# Designing a minibinder against a MoaB/Mog domain

The target is a MoaB/Mog domain-containing protein from the FCB group of bacteria, a member of a family associated with making the molybdenum cofactor.

Target sequence: MKHQPPIEIYSIGTELLSGQIQDTNSYWMAQQIAALGGYVRRIAILDDDVDELQSVLADACTRQTRMIITTGGLGPTPDDLTVSVLASILGVDVEVDEELVQHFMKSRDIAKREDVSEGLLKMATKPVGAIAHTNPAGVAPCVQATKDETTICAIPGPPR

The starting design is an 82-residue minibinder made of three helices.

Starting sequence: DEELEEIFEEIFELIKEINAAIKKGDVSGLDELEKKFDDARKRLKEHSGDGLSDSEFVIMINAFNDARQALIELRAQKKKKQ

How does the starting design sit? Helix 3 lies along the middle of the interface. Its F57 packs among the target's I7, I33, L36 and M67, its D54 forms a salt bridge with the target's R66, and its N62 hydrogen-bonds to the backbone of the target's A140. Helix 1 rests F12 and I15 near the target's V139, while helix 2 places F37 on W28 and L44 on L36. Structures and outcomes alike are computed, and no experiment has tested them.

Each trial changes the current lead, which is at first the starting design.

Trial 1. What happens when K16L, S48F and N62F are made together? In the current lead, K16 on helix 1 packs on the target's A137, S48 in the loop before helix 3 packs on L36, and N62 on helix 3 hydrogen-bonds to the backbone of A140 while touching C142 and I155. Predicted affinity decreases, so the current lead stays. F62 spreads over more of the target, from H133 to P156, but its side chain cannot hydrogen-bond to A140, which may be part of the cost.

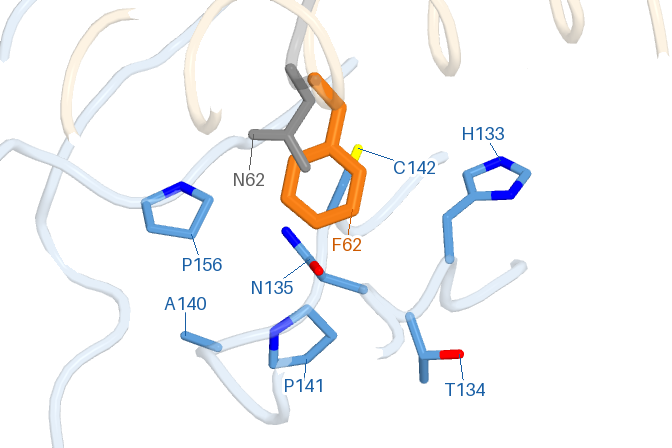
Close-up of N62F, with the old side chain in gray, the new one in orange and the target's residues, including H133, A140, C142 and P156, in blue. Dashes in these pictures mark polar contacts in a single prediction; a bond that most other predictions lack is treated as absent in the text.

Trial 2. What does S48A do on its own? The loop serine S48 packs on the target's L36. Predicted affinity is about the same, and the current lead is kept. A48 only grazes L36, so the serine's contact there probably contributes little.

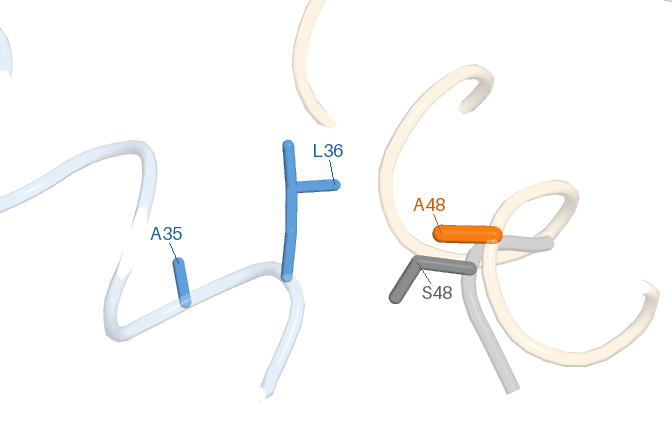
Close-up of S48A beside the target's A35 and L36.

Trial 3. And K45S, on helix 2? K45 lays its long side chain against the target's A35. Predicted affinity barely moves, and the current lead does not change. S45 is shorter and makes only slight contact with A35 and L36, which suggests that the lysine's reach is not essential.

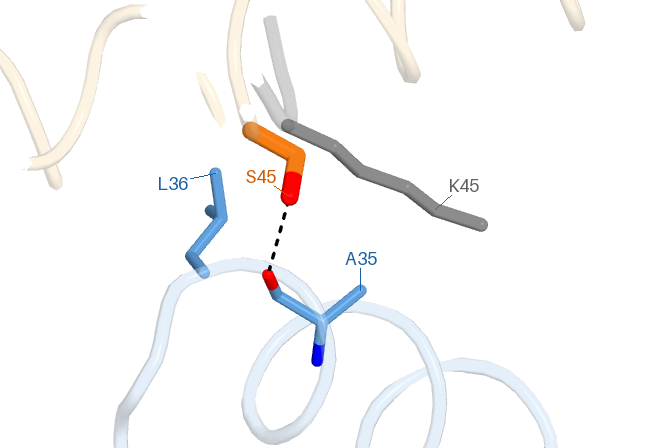
Close-up of K45S beside the target's A35 and L36.

Trial 4. How does N62V fare as a single substitution? N62 sits on helix 3, hydrogen-bonded to the backbone of the target's A140 and packed on C142 and I155. Predicted affinity is far lower, and the current lead stands. V62 still packs on C142 and I155, but the hydrogen bond is gone. Valine's side chain is nonpolar and cannot replace it, a likely reason for the drop.

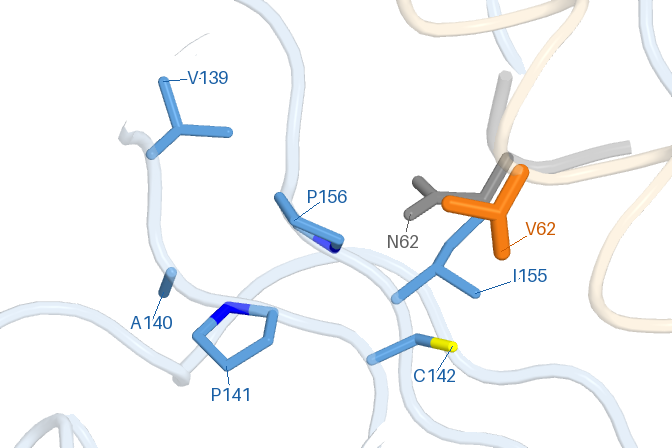
Close-up of N62V near the target's V139, A140, C142 and I155.

Trial 5. What if F12L, L44A and F57R are combined? F12 on helix 1 packs on the target's N135, A137 and V139; L44 on helix 2 packs on L36; F57 on helix 3 packs on I7, I33, L36 and M67. Predicted affinity decreases, leaving the current lead in place. L12 keeps only A137, and A44 little more than brushes A35 and L36. R57 hydrogen-bonds to the backbone of L36 and still packs on M67, but a charged side chain probably suits these nonpolar neighbors poorly.

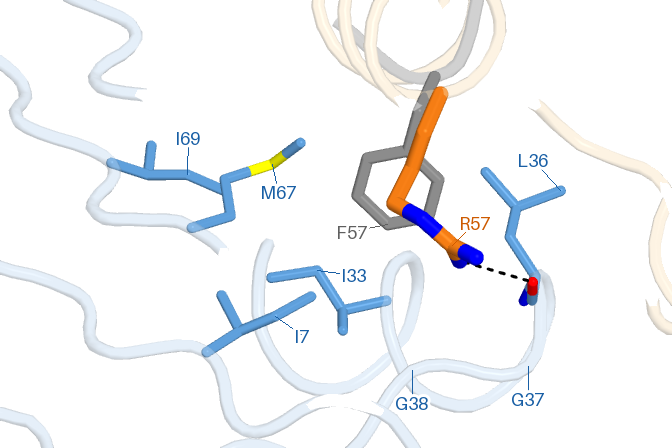
Close-up of F57R among the target's I7, I33, L36 and M67.

Trial 6. What do N62W, N65L and R68L do together on helix 3? N62 hydrogen-bonds to the backbone of the target's A140, N65 hydrogen-bonds to N25, and R68 hydrogen-bonds to T24 while packing on W28. Predicted affinity falls a long way, and the current lead remains. W62 and L65 touch more target residues than before, and L68 still packs on W28. All three original hydrogen bonds are lost, however, and the added nonpolar contact does not seem to make up for them.

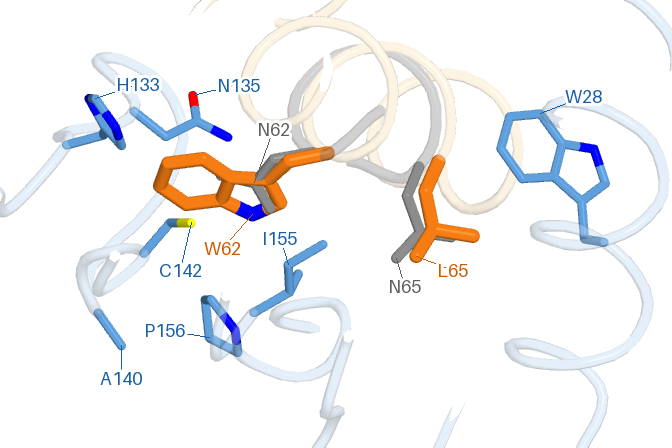
Close-up of N62W and N65L near the target's W28, H133, A140 and I155.

Trial 7. What follows from S55G, F57H and N65S? These helix 3 positions supply a hydrogen bond from S55 to the target's Q144, the packing of F57 on I7, I33, L36 and M67, and a hydrogen bond from N65 to N25. Predicted affinity is far lower, so the current lead is retained. The model no longer settles on a clear placement for the binder, so the new contacts cannot be read and the cause stays open.

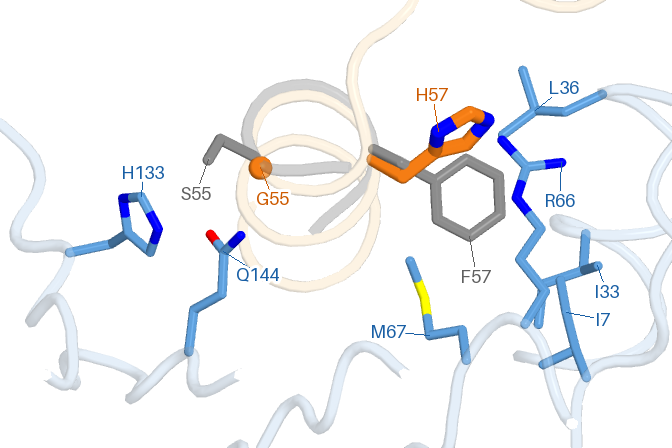
Close-up of F57H and S55G near the target's I7, L36, M67 and Q144.

Trial 8. How does S48F behave alone? S48, in the loop, packs on the target's L36. Predicted affinity decreases, and the current lead holds. F48 packs on L36 as well, while I15 on helix 1 loses its contact with V139. The contacts do not clearly explain the result.

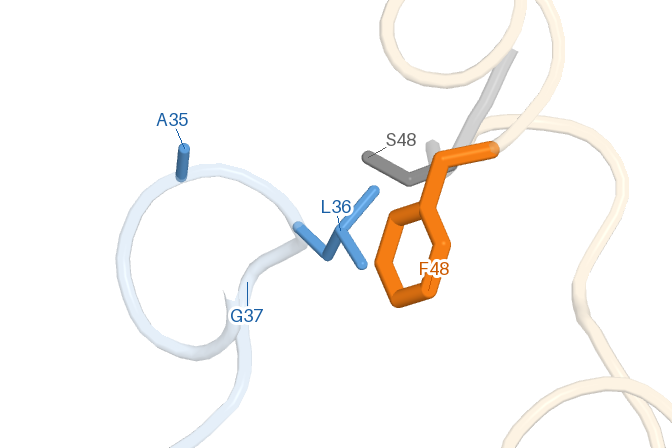
Close-up of S48F near the target's A35, L36 and G37.

Trial 9. What comes of K16E, K45R and Q69V? K16 packs on the target's A137, K45 on A35, and Q69, late in helix 3, on P158 and P159. Predicted affinity is lower, and the current lead carries on. R45 keeps A35, but E16 finds no lasting partner, V69 holds only P158, and F12 loses its target contacts. The shorter V69 probably covers the prolines less well, though the three effects cannot be separated.

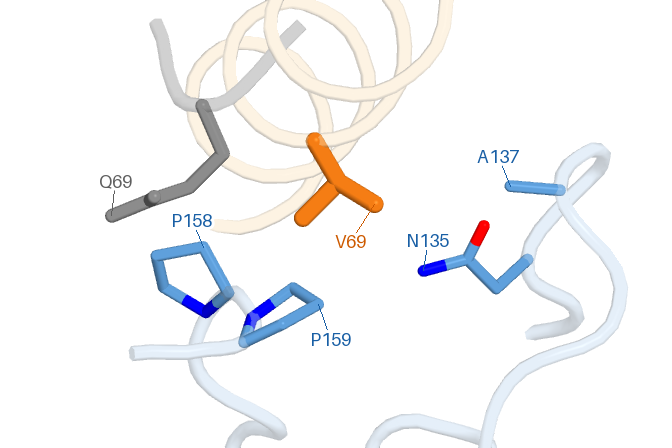
Close-up of Q69V near the target's N135, A137, P158 and P159.

Trial 10. What does A63T do on helix 3? A63 lies at the edge of the interface, just grazing the target's V139. Predicted affinity increases, and the design with T63 becomes the current lead. T63 also just grazes V139, and some contacts elsewhere, such as L44 with L36, disappear. The contacts do not explain the gain.

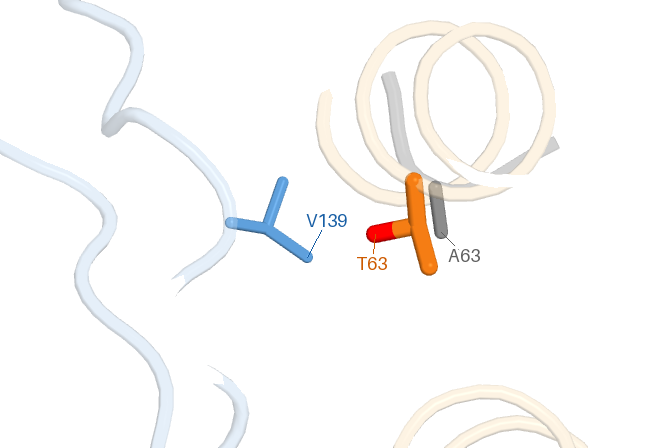
Close-up of A63T beside the target's V139.

Trial 11. What happens with N19F, I59K and N65S? N19 on helix 1 has no steady contact, while on helix 3 I59 packs on the target's H133 and N65 on W28. Predicted affinity decreases, and the lead with T63 stays. F19 gains A137, K59 has no steady contact, and S65 only skims W28 and its neighbors. Serine's smaller side chain may fill this spot less well.

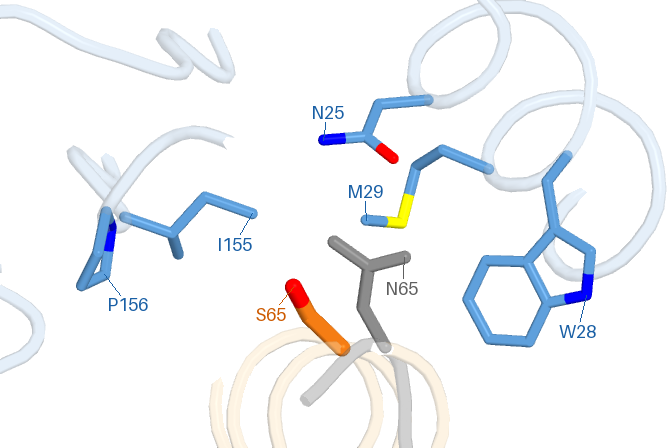
Close-up of N65S near the target's N25, W28, M29 and I155.

Trial 12. How do K45R, S48L and R68K work together? K45 packs on the target's A35 and L36, S48 lies at the margin of L36, and R68 on helix 3 hydrogen-bonds to N25 and packs on W28. Predicted affinity drops sharply, and the current lead is unchanged. R45 gains hydrogen bonds to the backbone of A34 and A35, and L48 packs on L36. K68 keeps W28 but loses the bond to N25, a possible part of the cost.

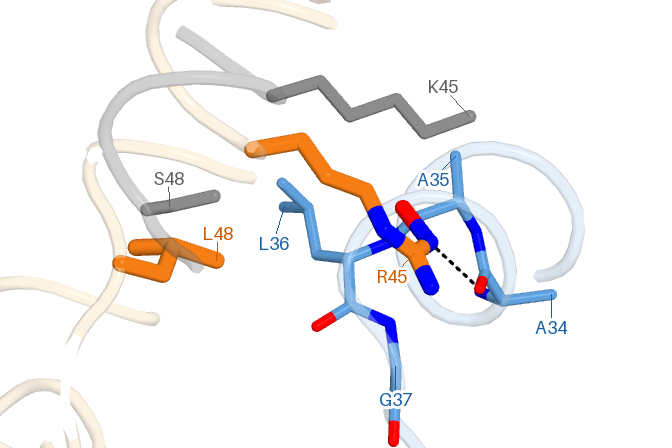
Close-up of K45R and S48L near the target's A34, A35 and L36.

Trial 13. What do K45P, S55H and D66E bring? K45 packs on the target's A35 and L36, S55 hydrogen-bonds to Q144, and D66 on helix 3 packs on V139. Predicted affinity is lower, and the current lead persists. E66 adds a hydrogen bond to the backbone of A140, and H55 trades Q144 for packing on H133. P45 hardly meets L36, and because proline fits poorly inside helices, it may also disturb helix 2.

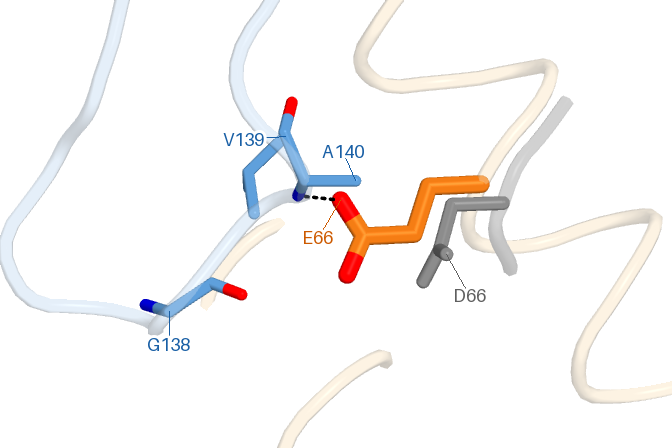
Close-up of D66E near the target's G138, V139 and A140.

Trial 14. What if F12T, F57M and R68L are made at once? F12 packs on the target's N135, A137 and V139, F57 on I33 and M67, and R68 hydrogen-bonds to N25 and packs on W28. Predicted affinity decreases, and the current lead survives. The binder shifts on the target: T12 scarcely meets P136, M57 packs on R66 and M67 but not I33, and L68 keeps only W28. Losing two aromatic side chains and a charged one plausibly weakens the fit, but no single change can be blamed.

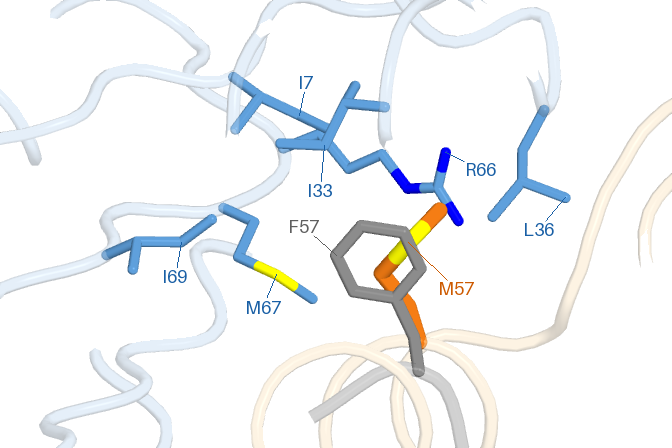
Close-up of F57M near the target's I33, L36, R66 and M67.

Trial 15. What is the effect of I15V, S48E and I59Y? I15 on helix 1 packs on the target's V139, S48 lies at the fringe of L36, and I59 on helix 3 packs on H133. Predicted affinity is much lower, and the current lead stays put. V15 moves to P136, while E48 and Y59 make no steady contact. A charged E48 has little to gain beside the nonpolar L36, which may contribute.

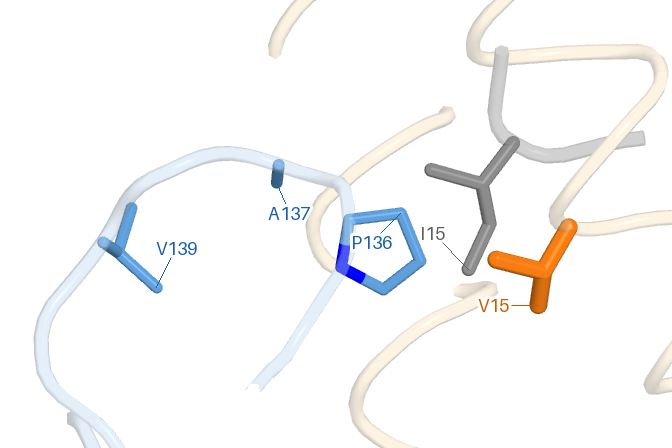
Close-up of I15V near the target's P136, A137 and V139.

Trial 16. What do S55Y, D66M and Q69Y do together on helix 3? S55 hydrogen-bonds to the target's Q144, D66 packs on V139, and Q69 hydrogen-bonds to N25 and packs on P159. Predicted affinity increases, and this design becomes the current lead. Y55 packs on H133, and M66 on N135 and P156. Y69 keeps its bond to N25, adds one to the backbone of P156, and packs along G157, P158 and P159. Larger, less polar side chains probably suit this proline-rich stretch, although the three shares are not separated.

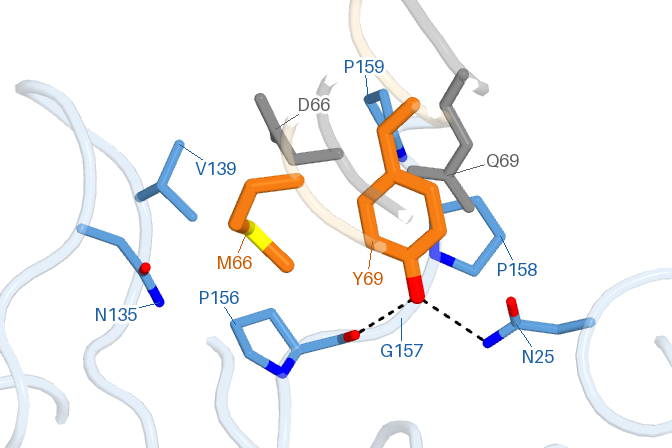
Close-up of Q69Y and D66M near the target's N25, N135, P156, P158 and P159.

Trial 17. What does Y69N do to this new lead? Y69, late in helix 3, hydrogen-bonds to the target's N25 and to the backbone of P156 while packing on N25, G157, P158 and P159. Predicted affinity decreases, and Y69 is kept. N69 still packs on P158 and P159 but loses both hydrogen bonds. Its smaller, non-aromatic side chain probably covers too little here.

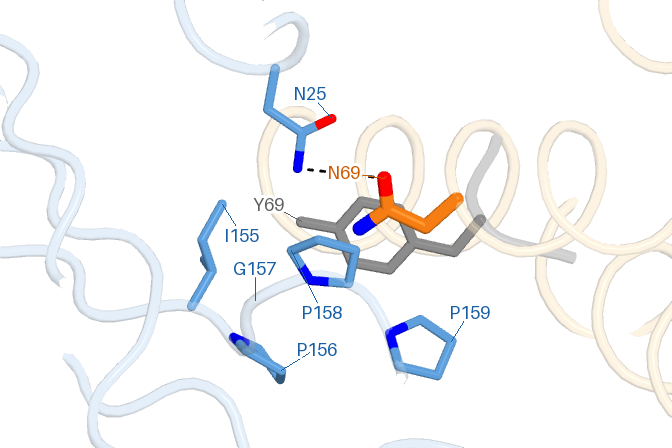
Close-up of Y69N near the target's N25, P156, G157, P158 and P159.

Trial 18. And I59K, on helix 3? I59 packs on the target's H133. Predicted affinity is essentially unchanged, and the current lead keeps I59. K59 only skims H133, while V58 picks up a contact with the same residue, which may offset the loss.

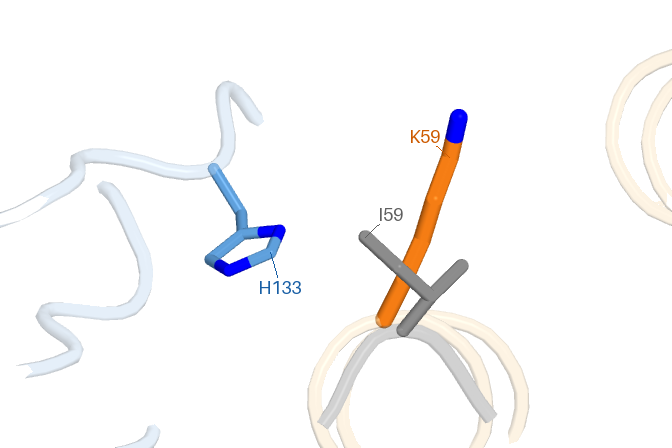
Close-up of I59K beside the target's H133.

Which design is the overall best? It is the one from trial 16, which carries S55Y, A63T, D66M and Q69Y, and its predicted affinity is far higher than that of the starting design.

Final sequence: DEELEEIFEEIFELIKEINAAIKKGDVSGLDELEKKFDDARKRLKEHSGDGLSDYEFVIMINTFNMARYALIELRAQKKKKQ

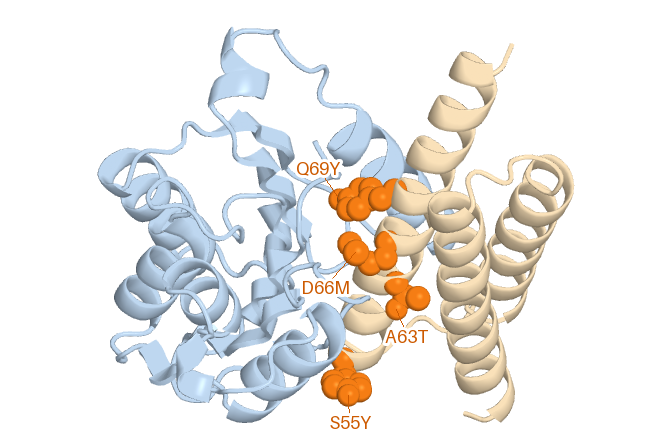
The whole final complex, with the target in pale blue, the binder in pale orange and the side chains that differ from the start as orange spheres.

What does this target want from a binder? The predictions favor a helix 3 that carries most of the interface. At 69, they favor a large aromatic side chain that can also hydrogen-bond, set against the target's N25 and P156 to P159; asparagine there is predicted to be worse. At 62, they favor a small polar side chain: valine alone is costly, and phenylalanine and tryptophan appear only in losing combinations. At 57, phenylalanine suits the nonpolar group around I33 and M67, while arginine, histidine and methionine all appear in losing sets. N65 and R68, near N25 and W28, also look worth keeping, though their replacements were never tried alone.

Tyrosine at 55 and methionine at 66 come with a gain, but their separate shares are unknown. Threonine at 63 helps alone, for no visible reason. D54 pairs its negative charge with R66 throughout, a sensible match that no trial tests.

Where is there freedom, and what is best avoided? K45 tolerates serine and I59 tolerates lysine, each tested singly. S48 accepts alanine but not phenylalanine, so bulk in that loop is a risk. Helix 1 is less clear: changes at F12 and I15 occur only in losing combinations, yet the final design makes no listed contact through that helix. Above all, the predictions warn against trading a well-placed hydrogen bond for nonpolar bulk alone.